# Reading the interface between a nanobody and a phosphodiesterase

The surface this nanobody covers, on a phosphodiesterase from Aeromonadaceae, is made of several strands, their neighbouring loops and part of a helix. Structures and effects on binding all come from computation, not experiment.

Target: MLSFAIISDIHGCFPALQKTLEHAQQFAPDYYLVLGDILNHGPRNPVPEGYAPPLVAEALNALREKIIAVRGNCESEVDQMLLQFPCLAPHNQLLVDSRRWFMTHGHLYDAESLPLVAGDVLLSGHSHVAGIEQDAKGICRINPGSITFPRNGAEPSYAIYQHGTLNIIGLQTDQVLASIQLSVAL

Starting nanobody: EVQLVESGGGLVQPGGSLRLSCAASGVFLTPLEAGWFRQAPGKGREFVATHERLVRGDRTNYADSVKGRFTISRDNAGNSVYLQMNSLRAEDTAVYYCLFRIRELGPPVKDYDYWGQGTQVTVSS

This is the structural model for those sequences.
Amino acid sequence: MLSFAIISDIHGCFPALQKTLEHAQQFAPDYYLVLGDILNHGPRNPVPEGYAPPLVAEALNALREKIIAVRGNCESEVDQMLLQFPCLAPHNQLLVDSRRWFMTHGHLYDAESLPLVAGDVLLSGHSHVAGIEQDAKGICRINPGSITFPRNGAEPSYAIYQHGTLNIIGLQTDQVLASIQLSVAL
Amino acid sequence: EVQLVESGGGLVQPGGSLRLSCAASGVFLTPLEAGWFRQAPGKGREFVATHERLVRGDRTNYADSVKGRFTISRDNAGNSVYLQMNSLRAEDTAVYYCLFRIRELGPPVKDYDYWGQGTQVTVSS
């Protein structure tokens, strides 16, 4: 079974990324799934403390062969010039432990605009609101939260998928914030 | 919608063993904490054991009165929790309740406690 670290809405905050990678490294993930809004702070957000897009790019490029990413609303041609992995795909599709996983940022597509079926997993970011829910169609929707700009008073967060279990983990508390069993571990 | 059903209670002689089970239905998320409490006649509800999900492994806790005799375990795939009770004593006689704590991350973050209806354990000669 493959393991993933799932990270979203970095917005060029190098200290947040460093902390996240340090924590995620403990799980020795096979791949890093990056759900967009990587380098630019975004005009709706403040400039985060420690904002350093070139350092964020350097850190992620060191992991480039393990990164699968999708385009967020902040990605452009300049971002692709700096990032040494594809970052402009509007969505990606993975086969994970006999389930289809769909990666999207969430600004262009959602479960209603994609032809998903019951049992599919939809990873999204954009809202900066961490959560796990099942919709009326039986689709499991997962948002790892933002490591930089969490919303609704939440702490910064990321997710880990390992041994068939997906956990959303708080970066401040280092606690499991939400958990779901997506596949039976072997 | 969330329902917890205990089973495995009954009458047993001192020194005997029982295994309690609690199965949750209507639960989508894996509970962050599961546990067992008990209530003897005329007494308040008393903590017995818990099992917590941590980032780095799981943590179990036991009341002093049951340490070394009782073991809590969980089946994450089935959202079930178990209590293996060995070397039972008359003072273990009680109704045993399971507890699941489920966190919802929506605004605001809120923890919900769900209790089972209880299963009777009677330790008697």

Numbering is sequential along each chain, with no antibody scheme. All substitutions are in the binder. Each mutant is compared with the baseline, the best design so far, and is dropped unless stated otherwise.

## Mutant 1

Is predicted binding weaker or stronger with Thr30Arg/Gly106Leu?

Result: Much weaker. In the baseline, Thr30 in CDR1 hydrogen-bonds to the backbone of target Ser179 and Gln181, while Gly106 in CDR3 has no stable contact. The mutant cannot be placed reliably, so contacts offer no explanation.

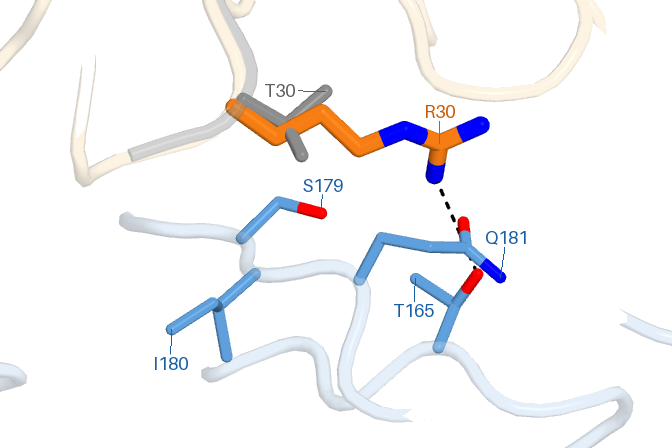
Thr30Arg near target Thr165 and Ser179 to Gln181, with the old side chain gray, the new one orange and target residues blue. Dashes in these pictures mark polar contacts in a single prediction; the description keeps to bonds found in a majority of the models.

## Mutant 2

How does Thr30Arg/Leu54Gly affect predicted binding strength?

Result: It decreases. Arg30 keeps the backbone bond to target Ser179, adds another hydrogen bond there and reaches Thr165 and Ile180. Position 54 in CDR2 only grazes target Val176 either way, and binder Arg103 leaves target Leu177. These contacts do not clearly explain the decline.

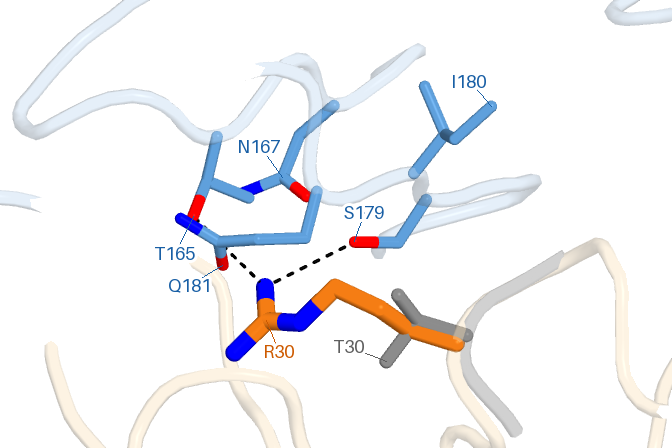
Thr30Arg with target Thr165, Asn167 and Ser179 to Gln181.

## Mutant 3

True or false: Thr30Arg/Asp111Glu is predicted to favor binding.

Result: False; it stays about the same. Arg30 gains target Thr165 and Ile180 but loses threonine's bond to Gln181, and binder Arg103 again leaves target Leu177. Gains and losses may cancel. Neither acid at CDR3 position 111 holds a contact.

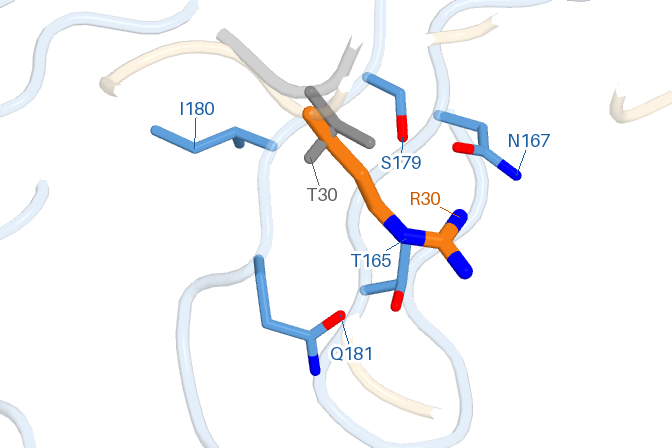
Thr30Arg beside target Thr165, Ser179 and Ile180.

## Mutant 4

Is the nanobody expected to bind worse after Phe28Gln/Pro107Tyr?

Result: Yes, worse. Phe28 in CDR1 lies across target Ile132, Glu133, Gln134, Cys140 and Ile180, a partly hydrophobic patch. Polar glutamine only brushes Gln134 and Ile180. That loss probably outweighs any gain in CDR3, where Tyr107 keeps target Asn152 and adds Gly153.

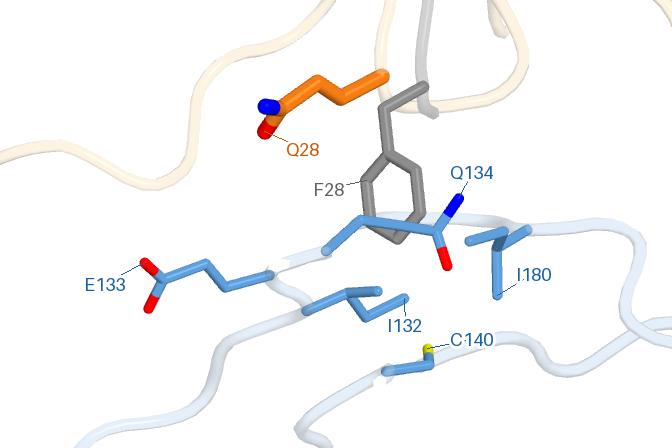
Phe28Gln with target Ile132 to Gln134, Cys140 and Ile180.

## Mutant 5

Is Phe28Trp/Arg103Ile a poorer binder in the model?

Result: Yes, far poorer. Baseline Phe28 covers its patch and Arg103 in CDR3 rests on target Leu177, but no dependable arrangement emerges for the mutant. Tryptophan may fit badly, though the substitutions cannot be separated.

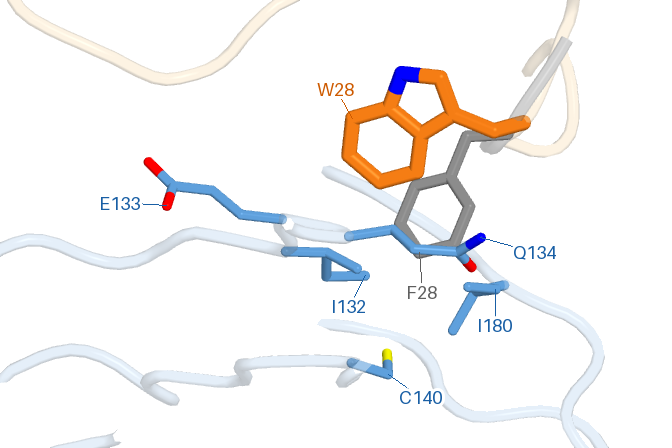
Phe28Trp near target Ile132, Cys140 and Ile180.

## Mutant 6

What is Leu29Phe/Arg56His predicted to do to the interaction?

Result: It loosens it greatly, and the modelled placement becomes uncertain. In the baseline, Leu29 in CDR1 touches target Ile132, while Arg56 in CDR2 hydrogen-bonds to Gln26 and forms a salt bridge with Asp174. Shorter, mostly neutral histidine is unlikely to replace those links, and phenylalanine's bulk may also matter.

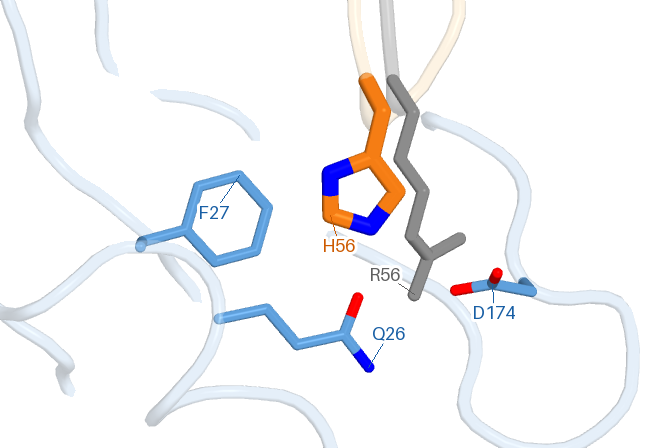
Arg56His with target Gln26, Phe27 and Asp174.

## Mutant 7

Is computed binding weaker or stronger with Glu52Arg/Gly57Arg?

Result: Weaker. Neither CDR2 position holds the target before or after, yet binder Val55 loses target Val176 and binder Arg103 loses Leu177. Added positive charge or the loss of a flexible glycine may reshape the loop.

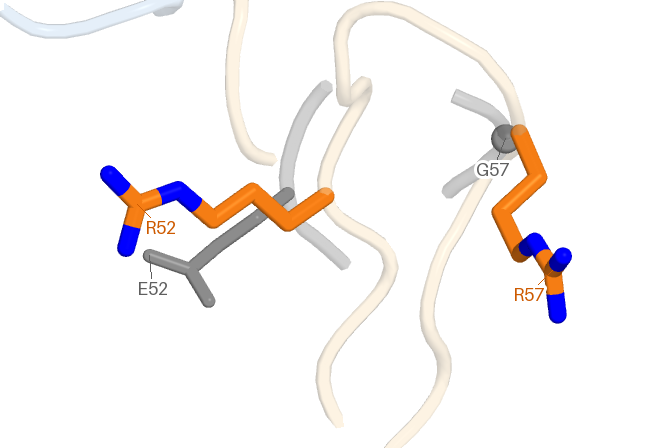
Glu52Arg/Gly57Arg, with no target residue close enough to draw.

## Mutant 8

How does modelled binding strength respond to Phe28His/Thr30Asn?

Result: It falls sharply. Asn30 stays bonded to target Ser179 but loses Gln181. His28 merely skims target Gln134 and Ile180, and binder Val55 leaves target Val176. A small polar ring seems a poor replacement for phenylalanine.

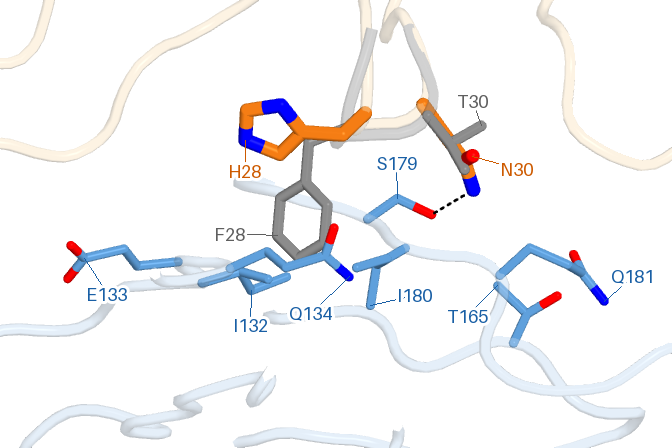
Phe28His/Thr30Asn with target Ile132 to Gln134 and Ser179 to Gln181.

## Mutant 9

True or false: the model favors Arg103Tyr/Leu105Glu over the baseline.

Result: False; predicted binding is far worse, with no trustworthy placement. Baseline Leu105 in CDR3 nestles against target Ala130, Leu177 and Ala178, and Arg103 shares Leu177. Putting a charge among these nonpolar side chains is a plausible cause.

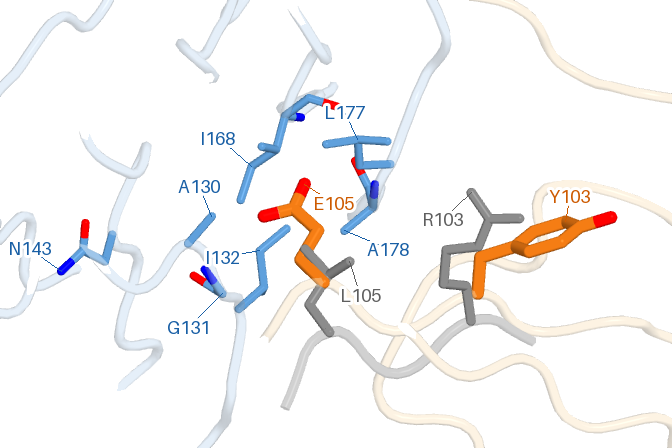
Arg103Tyr/Leu105Glu laid onto the baseline's pose, near target Ala130, Leu177 and Ala178.

## Mutant 10

Is the nanobody predicted to bind worse after Leu29Thr/Leu105Val?

Result: Yes, worse. Thr29 still touches target Ile132, but Val105 retains only Leu177, giving up Ala130 and Ala178. Valine is hydrophobic but apparently too short to span this site.

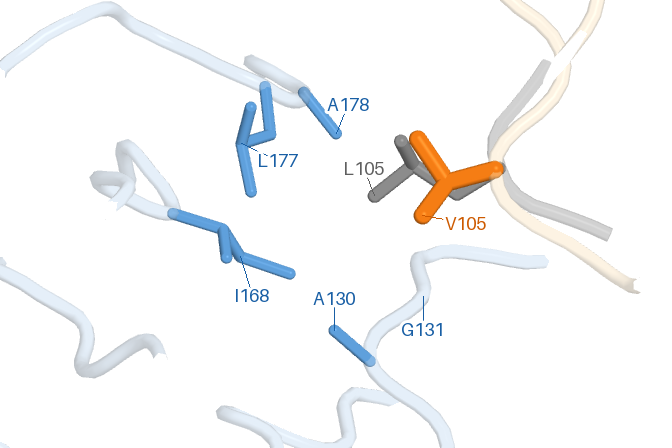
Leu105Val with target Ala130, Leu177 and Ala178.

## Mutant 11

Is Arg53Leu/Gly106Leu expected to be a poorer binder?

Result: No, a better one, and it becomes the baseline. Neither original residue holds the target. Now Leu106 lies against target Gly131 and Glu133, while Leu53 in CDR2 grazes Ser179. Binder Leu32 in CDR1 gains target Leu177 and Ala178, although Arg103 loses its hold on Leu177. Broader nonpolar packing probably helps, but neither substitution can take sole credit.

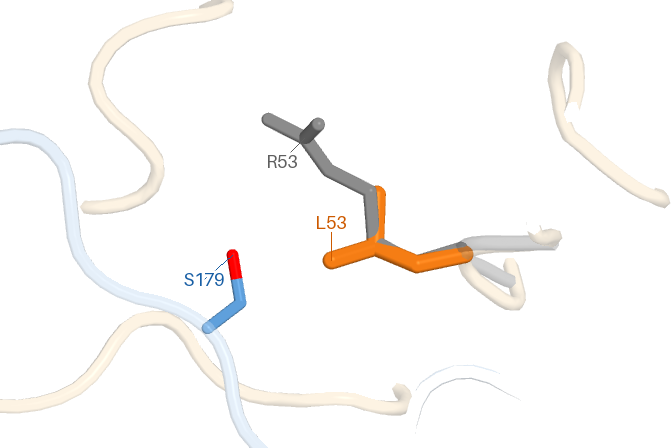
Arg53Leu near target Ser179.

## Mutant 12

What does Phe28Leu/Leu29Val do to the modelled interaction?

Result: It loosens it. Leu28 covers most of the phenylalanine's patch but misses target Cys140, while Val29 keeps Ile132. Binder Leu32 also loses target Ala178, and binder Leu105 loses Gly131. The smaller pair seems to fill the surface less well.

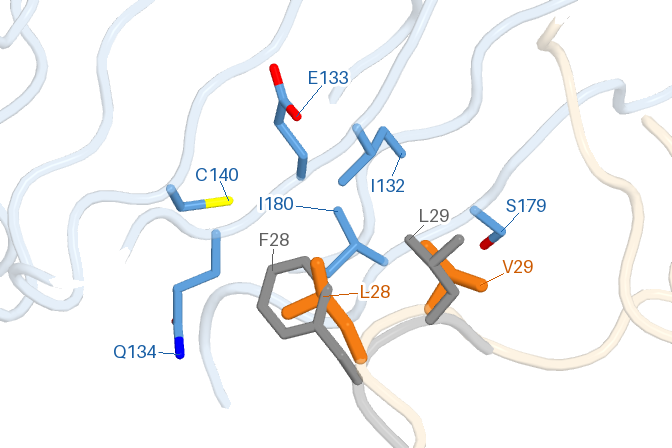
Phe28Leu/Leu29Val with target Ile132, Cys140 and Ile180.

## Mutant 13

Is predicted binding weaker or stronger with Phe28Trp/Arg103Tyr?

Result: Weaker. Trp28 keeps target Ile132 to Gln134 but loses Cys140 and Ile180, suggesting that the larger ring cannot settle as phenylalanine does. Position 103 only brushes target Leu177 either way. Binder Leu32 and Arg56 lose target Ala178 and Phe27, respectively.

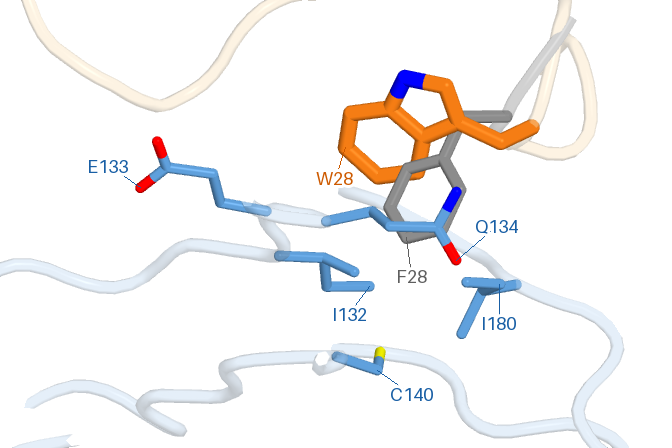
Phe28Trp with target Ile132 to Gln134, Cys140 and Ile180.

## Mutant 14

How does Leu29Asn/Leu105Tyr affect computed binding strength?

Result: It decreases greatly. Asn29 keeps target Ile132. Tyr105 retains Gly131 and Ala178 and reaches Ile132, but abandons Ala130, Ile168 and Leu177. Binder Leu32 also leaves Leu177. Tyrosine may be too bulky for the leucine's hydrophobic niche.

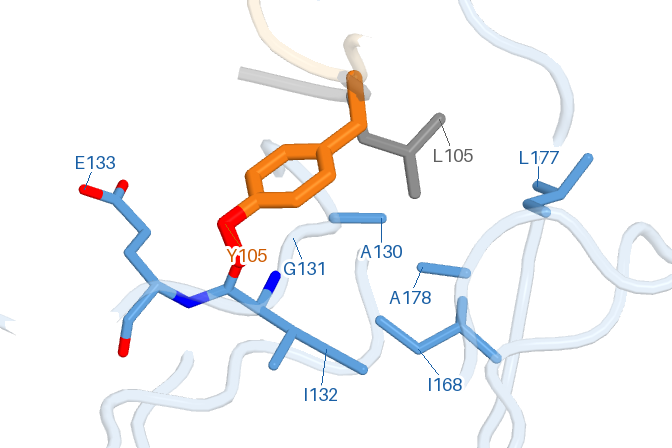
Leu105Tyr with target Ala130 to Ile132, Ile168, Leu177 and Ala178.

## Mutant 15

True or false: on the present baseline, Thr30Arg/Leu54Gly is predicted to favor binding.

Result: True, and it becomes the baseline. Arg30 keeps the backbone bond to target Ser179, adds a second hydrogen bond and extends over Thr165, Ile180 and Gln181. Position 54 still only grazes target Val176, and binder Arg56 loses Phe27.

The same pair loses in mutant 2, so its effect depends on Arg53Leu/Gly106Leu. One possible reason is that Thr30 already lacks its Gln181 bond in this background, leaving less to give up.

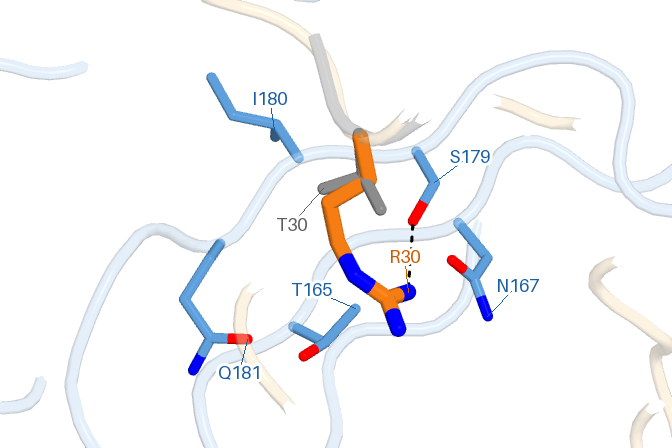
Thr30Arg with target Thr165, Asn167 and Ser179 to Gln181.

## Mutant 16

Is the nanobody expected to bind worse after Arg30Leu/Leu32Val?

Result: Yes, worse. Leu30 keeps the backbone bond but loses target Thr165 and the extra bond to Ser179. Val32 slips off Leu177 and barely reaches Val176. Binder Arg103 gains contacts with both, but Phe28, Leu105 and Leu106 each lose one. Shortening these CDR1 side chains may unsettle the wider interface.

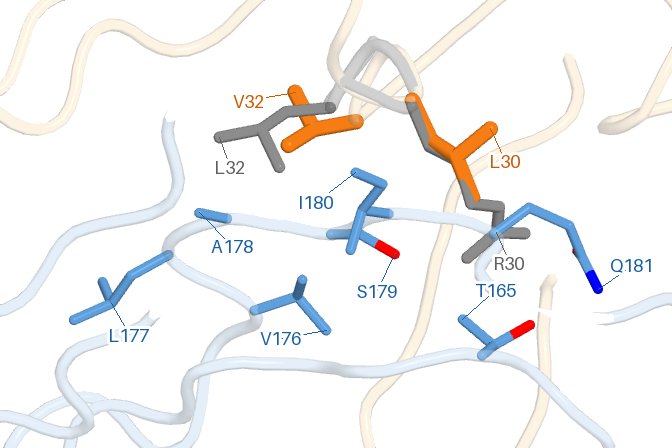
Arg30Leu/Leu32Val with target Thr165 and Val176 to Gln181.

## Mutant 17

Is Phe28Ile/Leu32Lys a poorer binder in the model?

Result: Yes, poorer. Ile28 retains only target Gln134, and Lys32 trades Leu177 for glancing contact with Gln175 and Val176. Binder Leu106 also loses target Gly131. Isoleucine probably lacks the ring's reach, and charged lysine seems ill suited to a leucine partner.

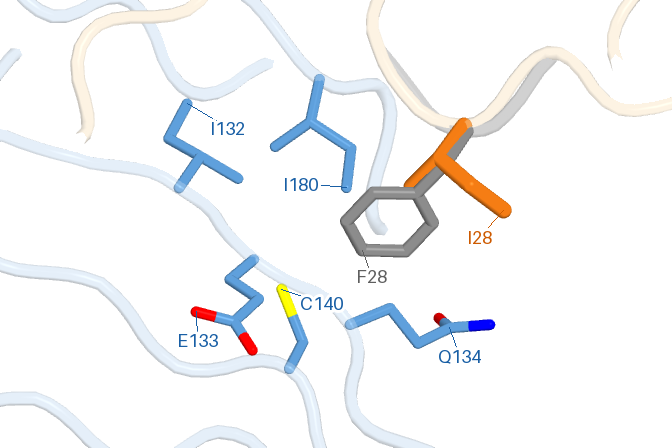
Phe28Ile with target Ile132 to Gln134, Cys140 and Ile180.

## The overall best design

Mutant 15 carries Thr30Arg/Arg53Leu/Leu54Gly/Gly106Leu. It is predicted to bind far better than the starting nanobody, with a confidently modelled interface.

Final nanobody: EVQLVESGGGLVQPGGSLRLSCAASGVFLRPLEAGWFRQAPGKGREFVATHELGVRGDRTNYADSVKGRFTISRDNAGNSVYLQMNSLRAEDTAVYYCLFRIRELLPPVKDYDYWGQGTQVTVSS

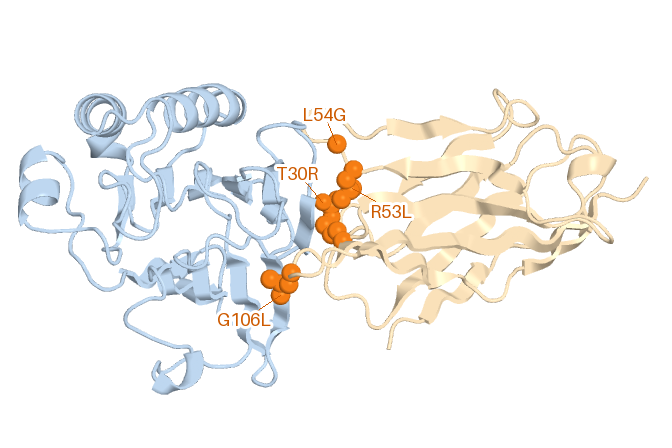
The final complex, with the target pale blue, the binder pale orange and the side chains that differ from the start as orange spheres.

## What does this target want from a binder?

The predictions favor closely fitted hydrophobic side chains. Binder Phe28 covers the target patch around Ile132, Cys140 and Ile180, with Leu29 alongside. Binder Leu105 and Leu32 meet at target Leu177, Leu106 covers Gly131 and Glu133, and Pro107 touches Val129 and Asn152. In CDR2, Leu53 and Val55 rest on target Val176, with Val55 also reaching Phe27 and Ile169.

Polar links complete the interface. Position 30 pairs its backbone with target Ser179, and a long, hydrogen-bonding arginine there is favored together with Gly54 once Leu53 and Leu106 are present. Binder Arg56 supplies a positive partner for target Asp174 and a hydrogen bond to Gln26.

The predictions argue against larger, smaller or more polar replacements for Phe28 and Leu105, valine or lysine at 32, and histidine at 56. Every mutant that replaces Leu29 also loses, as does the one with arginines at 52 and 57. Since substitutions always come in pairs, each single-position preference remains an inference.